# Replacements in a nanobody against a DUF2087 protein

The surface covered by this nanobody, on a DUF2087 domain-containing protein from Chloroflexota, combined helices bearing aromatic and charged side chains with two stretches of loop. All structures and binding changes described here were computed predictions, not laboratory observations.

Target sequence: MRVVSLEINPSYYRKLFAQWTSNHPSLPEFPEDQKQRLVALHFVMMAFEEGVDYSEEDLNQGIRDRNLFATDHVQIRLSLINNGFLIQIKGSGTDSYRPSRLYLNKANWDPSIPGIS

Starting nanobody: QVQLVESGGALVQPGGSLRLSCAASGFTSLPSILRWYRQAPGKEREWVAGIFSEKGKTSYEDSVEGRFTISRDDARNTVYLQMNSLKPEDTAVYYCTKMIIDRELVQVKEYWGQGTQVTVSS

Computed backbone of the complex, before any changes:
């Protein structure tokens, strides 16, 4: 049995999104807190469809299109991989990337959040 | 629908200065984040600077902080990037973007310009 202490529900998700997009003195940095980081990464990943392999160029552009932070897309891509949202597939010439559901093991996600059930 | 047009790119000597402009059309009352990205030949596109439309607060990538300044003119619906102390490493195509934010729907939409070339020649 896996013990997971992080609870992520729709109200928490919405509150973070509102905080990140509200009247701040500067663009926020990518979250260092693991719970907040998971929500930020999930928001980015909802631009991508399960069962689709993406070129690095298409993946990076999708990340940039949903990036709320003062952090480069390369750092976000690495965090997506490290947290189980994305699998890097080594190719003979270029890499591709596949959405992954491994992140579900990192928190207790409410089933009503897109992509959870 | 938002359209973005960058201008002001040029060839300059190291240590020189340039001001880029990004004119936006297709107004919306929703909050937005305006950013500059750049892409050098053979490199990935990278974030440079950003500004919130509501408060005008700014953020910068470490390598440009202190040298570049992002600002805006709401009357002209234009964002500027003032680039000082330019280095050969700053050579790139510079892109302006605008991300429209809908907090109620938890949605965003990102718009990109076509880019303007900056060349810093030693």
């Amino acid at each position: 049995m896996r013990v997971v202490s992080l609870e992520i529900n729709p109200s928490y998700y919405r509150k973070l999104f509102a905080q990140w997009t509200s009247n701040h003195p500067s663009l926020p940095e990518f979250p260092e807190d693991q719970k907040q980081r998971l929500v930020a990464l999930h928001f980015v990943m909802m631009a991508f469809e399960e069962g689709v392999d993406y070129s690095e160029e298409d993946l990076n552009q999708g990340i940039r299109d949903r990036n709320l932070f003062a952090t480069d897309h390369v750092q976000i891509r690495l965090s997506l991989i490290n947290n189980g949202f994305l699998i890097q597939i080594k190719g003979s010439g270029t890499d591709s990337y596949r959405p992954s559901r491994l992140y579900l093991n990192k928190a207790n996600w409410d089933p009503s959040i897109p992509g959870i059930s | 629908q938002v359209q973005l047009v960058e201008s002001g790119g040029a060839l300059v000597q190291p240590g020189g200065s340039l001001r880029l402009s990004c004119a936006a059309s297709g107004f919306t009352s929703l909050p937005s984040i305006l950013r500059w990205y750049r892409q050098a030949p053979g490199k990935e596109r990278e974030w440079v600077a950003g500004i919130f439309s509501e408060k005008g607060k700014t953020s910068y990538e470490d390598s440009v902080e202190g040298r570049f300044t992002i600002s805006r003119d709401d009357a002209r619906n234009t964002v500027y990037l003032q680039m000082n102390s330019l280095k050969p490493e700053d050579t790139a195509v510079y892109y302006c973007t605008k991300m429209i934010i809908d907090r109620e729907l938890v949605q965003v939409k990102e718009y990109w310009g076509q880019g303007t070339q900056v060349t810093v020649s030693s």

Numbering is sequential along each chain, with no antibody scheme applied. Each step altered the best binder so far, called the reference, within its three variable loops, CDR1 to CDR3.

## Step 1: I101->L

Binder I101, in CDR3, rested against the helical target residues F17 and T21. The I101->L variant was predicted to be far less able to bind. No reliable pose emerged, but since leucine is just as large and similarly hydrophobic, side-chain shape probably mattered.

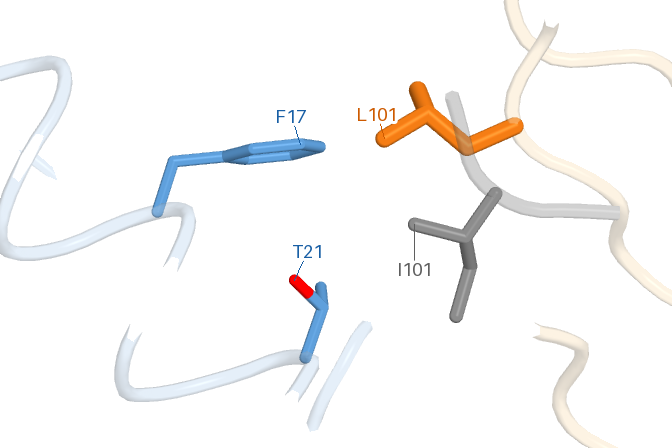
I101->L laid onto the reference pose, with the old side chain gray, the new one orange and target F17 and T21 blue. The close-ups each come from a single predicted structure, whose polar contacts are dashed; some don't hold up in repeat predictions, and the text doesn't count them.

## Step 2: V106->R

In CDR3, V106 sat among target Y13, R14, F17 and F43. Against the reference, V106->R was predicted to make a much poorer binder. The variant could not be placed with confidence. A long cation plausibly suited neither the aromatic patch nor the target's positive R14.

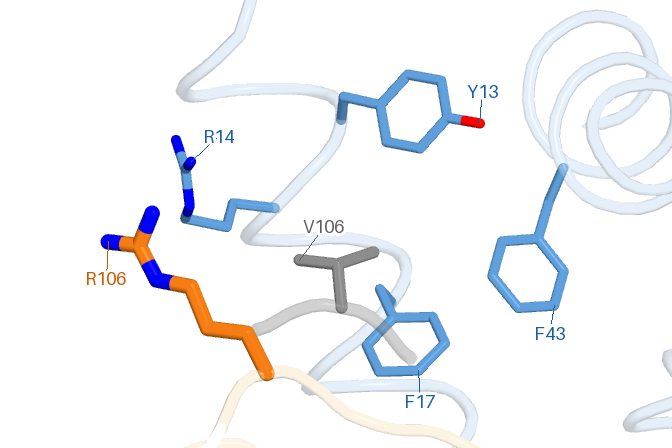
V106->R laid onto the reference pose, with target Y13, R14, F17 and F43.

## Step 3: E110->T

CDR3's E110 lay against target D65, bringing negative charges together. For modelled binding, E110->T was beneficial, and it entered the reference. Threonine still touched D65 and hydrogen-bonded to its backbone, so the gain likely came from exchanging repulsion for a polar contact.

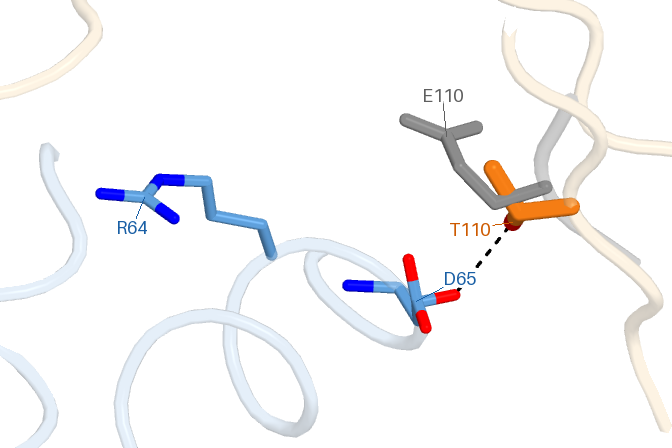
E110->T beside target R64 and D65.

## Step 4: I101->Q

The replacement I101->Q put an amide where isoleucine met target F17 and T21. The predicted outcome was a large loss of affinity. There was no dependable pose to inspect, though a polar group may have been costly to bury against phenylalanine.

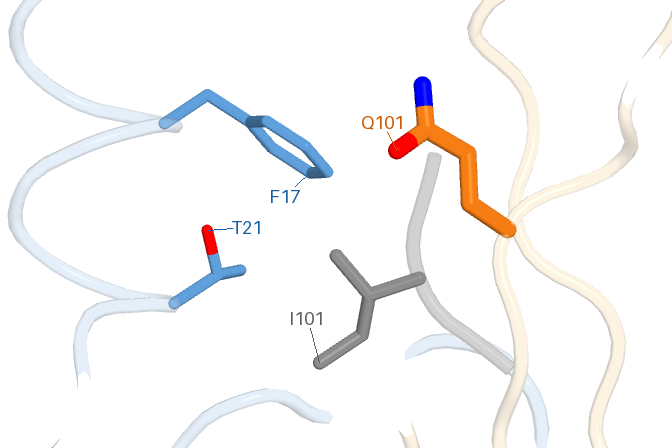
I101->Q laid onto the reference pose, with target F17 and T21.

## Step 5: S59->M

In CDR2, S59 touched target S26. The S59->M variant bound about the same in the model and was not kept. Methionine reached target L27 and A70, while binder W47 lost its contact with L27, so gains and losses perhaps cancelled.

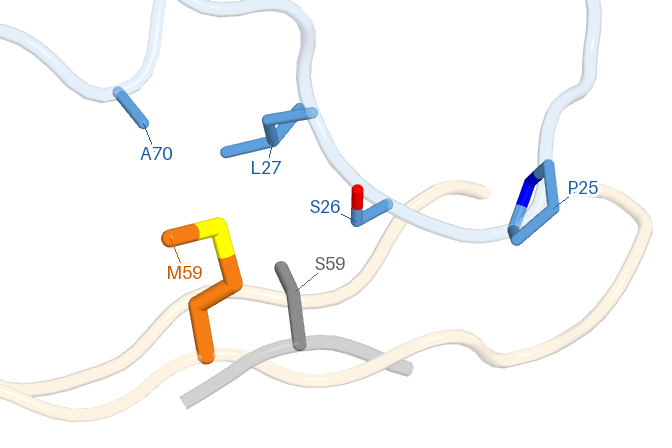
S59->M with target P25, S26, L27 and A70.

## Step 6: V106->L and T110->N

Binder V106 contacted target Y13, R14 and F17, while binder T110 bonded to target D65. With V106->L and T110->N together, computed binding was weaker than the reference's.

Leucine kept valine's partners, and asparagine hydrogen-bonded to the backbone of target R64, D65 and N67. However, the pose shifted, breaking bonds from binder R35 and E44 to target N67 and H73, respectively. That may have outweighed the local gains, but neither replacement was tested alone.

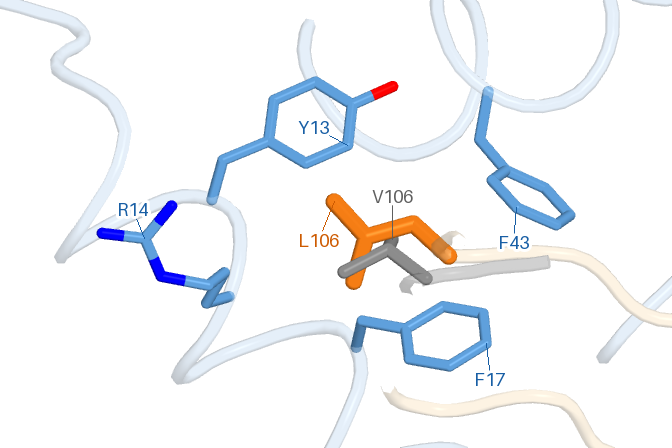
V106->L with target Y13, R14, F17 and F43.

## Step 7: E54->R

CDR2's E54 had no stable target partner in the reference. The E54->R variant was expected to be about as able to bind, and was set aside. Arginine lay against target N23, a neutral residue that presumably had little preference between the charges.

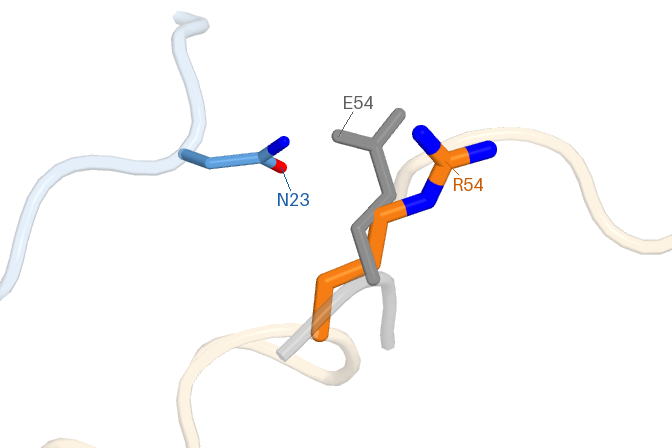
E54->R beside target N23.

## Step 8: T110->Y

T110->Y put an aromatic ring where threonine bonded to the backbone of target D65. Compared with the reference, it was predicted to leave a far poorer binder. No trustworthy pose resulted; tyrosine may have been too bulky so near the target's main chain.

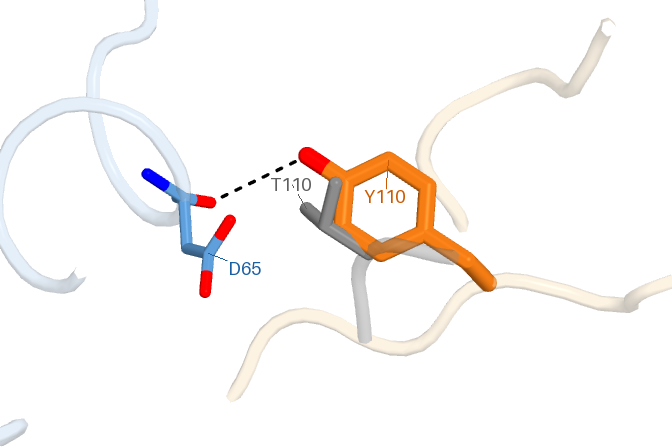
T110->Y laid onto the reference pose, with target D65.

## Step 9: F52->L and T110->N

CDR2's F52 leaned on target L27, and binder T110 on target D65. As far as predicted binding went, F52->L with T110->N was detrimental.

Leucine met target N23 and P25. Asparagine made the same backbone bonds as in step 6, and the pose again shifted with the same losses. The repetition cast suspicion on the shared T110->N, without isolating it.

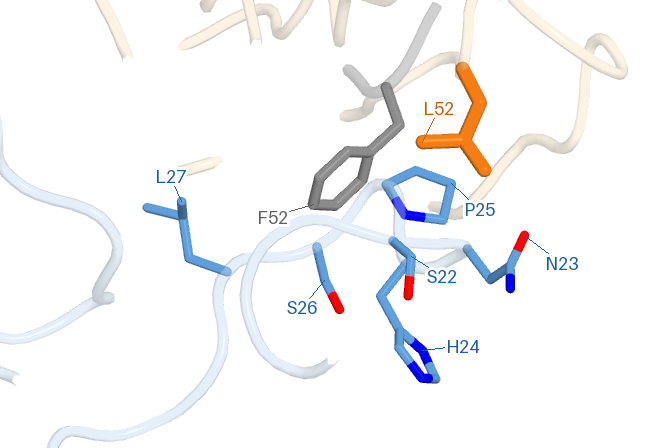
F52->L with the target loop from S22 to L27.

## Step 10: R35->Q

In CDR1, R35 hydrogen-bonded to the backbone of target N67. For R35->Q, the prediction was essentially unchanged affinity, and arginine stayed. Glutamine only grazed target L27, while binder F52 gained contact with target N23. The lost bond seemed either dispensable or compensated, so its loss alone probably did not explain steps 6 and 9.

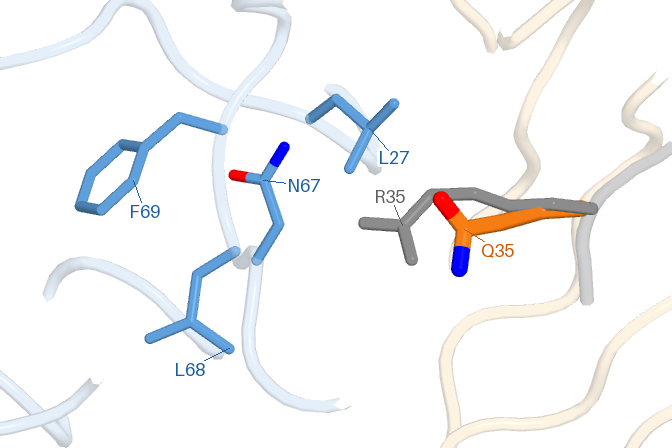
R35->Q with target L27, N67, L68 and F69.

## Step 11: F52->L and Q107->D

Binder F52 rested on target L27, while CDR3's Q107 scarcely reached target F17 and R66. The variant with F52->L and Q107->D bound better in the model and became the reference.

Leucine touched target N23 and L27, aspartate formed a salt bridge with target R66, and the backbone of binder R103 gained a hydrogen bond to target R14. Charge pairing offered a plausible explanation, although the replacements' separate contributions remained unknown.

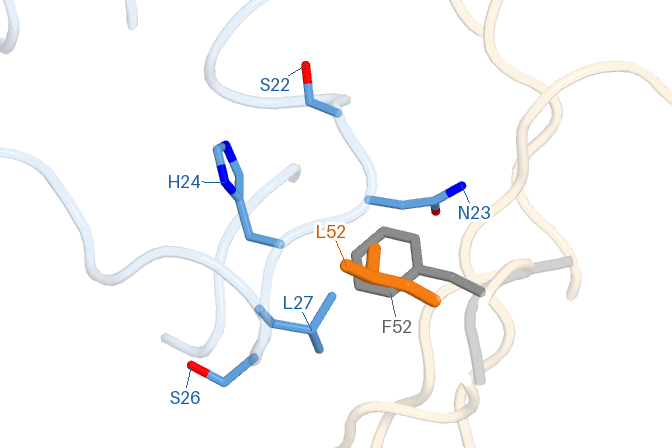
F52->L with target S22, N23, H24, S26 and L27.

## Step 12: S59->Y and I101->V

Binder S59 now touched target L27, and binder I101 still met target F17 and T21. Carrying S59->Y and I101->V, the nanobody was computed to bind more weakly than the reference. Both new residues retained those partners, but binder W47 lost contact with target A70. Crowding by tyrosine or looser packing by valine could have been responsible.

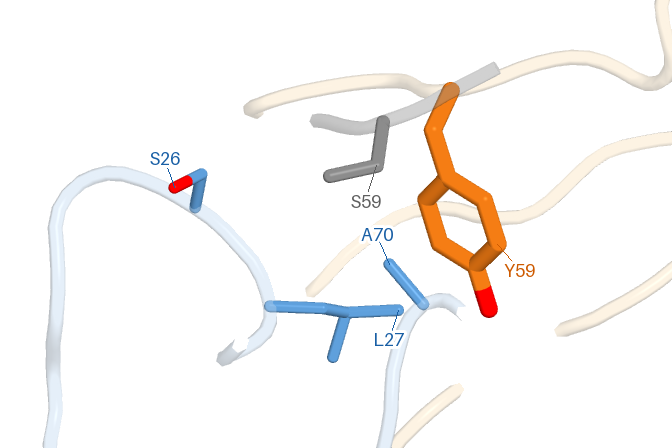
S59->Y with target S26, L27 and A70.

## Step 13: K57->L and I101->H

CDR2's K57 lay along target H24, P25 and S26, and binder I101 against target F17 and T21. K57->L with I101->H was predicted to leave the nanobody much less able to bind. Its pose was unresolved. Earlier results at position 101 made histidine the likelier cause, without clearing leucine.

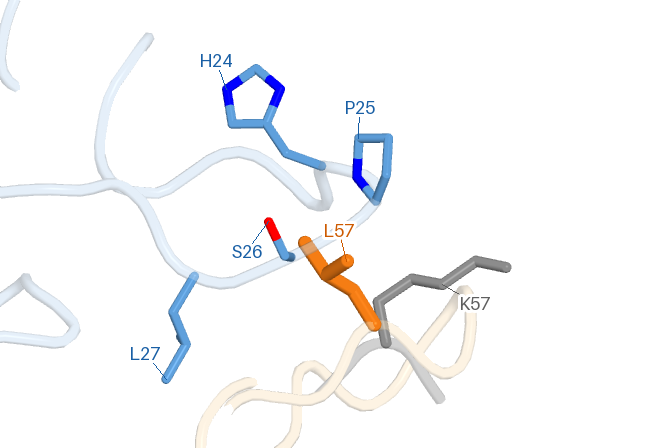
K57->L laid onto the reference pose, with target H24, P25, S26 and L27.

## Step 14: K57->G

K57->G removed the side chain that lay along target H24, P25 and S26. Against the reference, it was predicted to give a better binder, and it was carried forward. Glycine's backbone hydrogen-bonded to that of target H24 and P25. Its small size and flexibility probably let the main chains meet, offsetting contacts lost by binder I33 and E44.

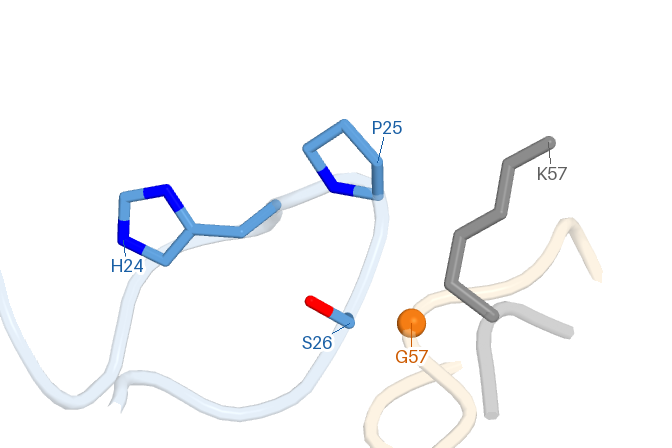
K57->G with target H24, P25 and S26.

## Step 15: S32->Y and K55->S

Neither S32 in CDR1 nor K55 in CDR2 consistently touched the target. For modelled binding, S32->Y with K55->S was neutral, and neither was kept. Tyrosine found no lasting partner. Serine contacted target N23 and bonded to the backbone of target H24, but binder G57 lost its backbone bonds, suggesting an even trade.

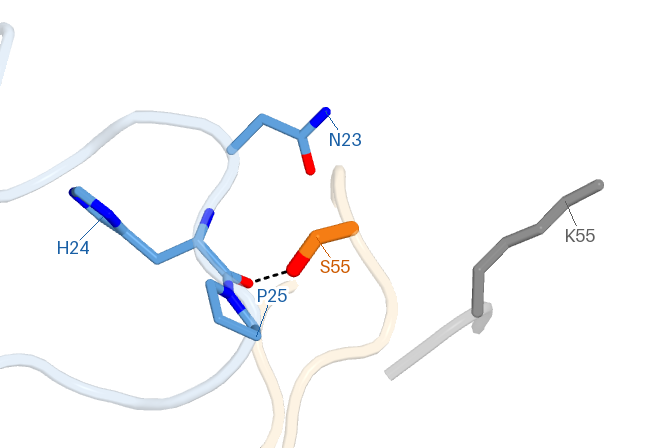
K55->S with target N23, H24 and P25, the old binder laid onto the new pose.

## Step 16: S59->Q

Binder S59 touched target L27 and by now also hydrogen-bonded to its backbone. The predicted result of S59->Q was a loss of affinity. Glutamine preserved both interactions and added target S26 and A70, while binder W47 lost A70. These contacts did not clearly explain the decline.

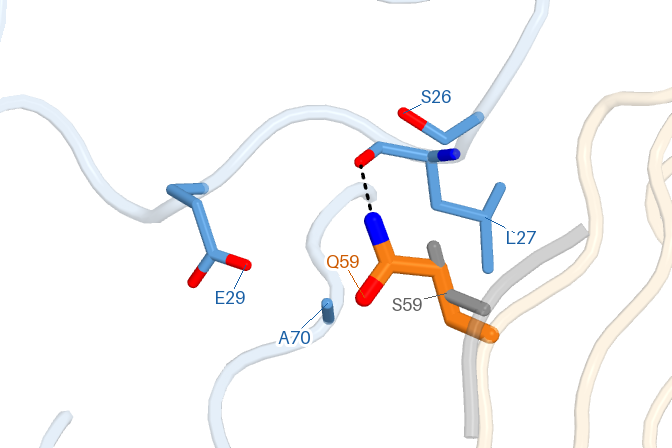
S59->Q with target S26, L27, E29 and A70.

## Step 17: L52->W

Binder L52 sat against target L27. In the model, the L52->W variant bound about as well, so leucine remained. Tryptophan reached target T21, S22 and H24, but binder G57 lost its bond to target P25, and binder R103 its packing against target T21. The larger ring apparently displaced about as much as it added.

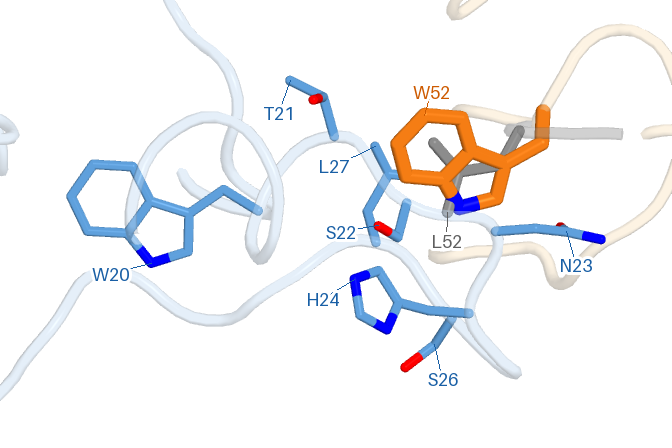
L52->W with target W20, T21, S22, N23, H24, S26 and L27.

## The resulting design

The best design came from step 14 and carried F52->L, K57->G, Q107->D and E110->T. It was predicted to bind far better than the starting nanobody, with a confidently modelled interface.

Final nanobody: QVQLVESGGALVQPGGSLRLSCAASGFTSLPSILRWYRQAPGKEREWVAGILSEKGGTSYEDSVEGRFTISRDDARNTVYLQMNSLKPEDTAVYYCTKMIIDRELVDVKTYWGQGTQVTVSS

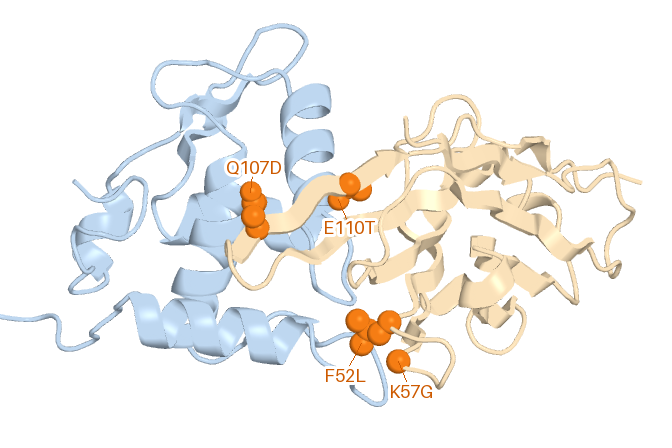
The whole final complex, with the target pale blue, the binder pale orange and side chains that differ from the start as orange spheres.

## What this target wants from a binder

Around target F17, the predictions favored compact, beta-branched hydrophobic residues in CDR3: isoleucine at 101 and valine at 106. Every variant altering either fared worse. At binder 110 they favored threonine, small and neutral beside target D65, over glutamate, tyrosine and probably asparagine. Aspartate at binder 107, facing target R66, was favored in combination with leucine at 52. Binder R103, V108 and framework residues such as W112 also made contacts but were never varied.

Along the target loop from H24 to L27, the predictions favored backbone hydrogen bonding, with glycine at binder 57, and nothing tried at 59 surpassed serine. They argued against placing like charges together, reshaping the side chains on target F17, or adding bulk to CDR2 merely to collect more contacts.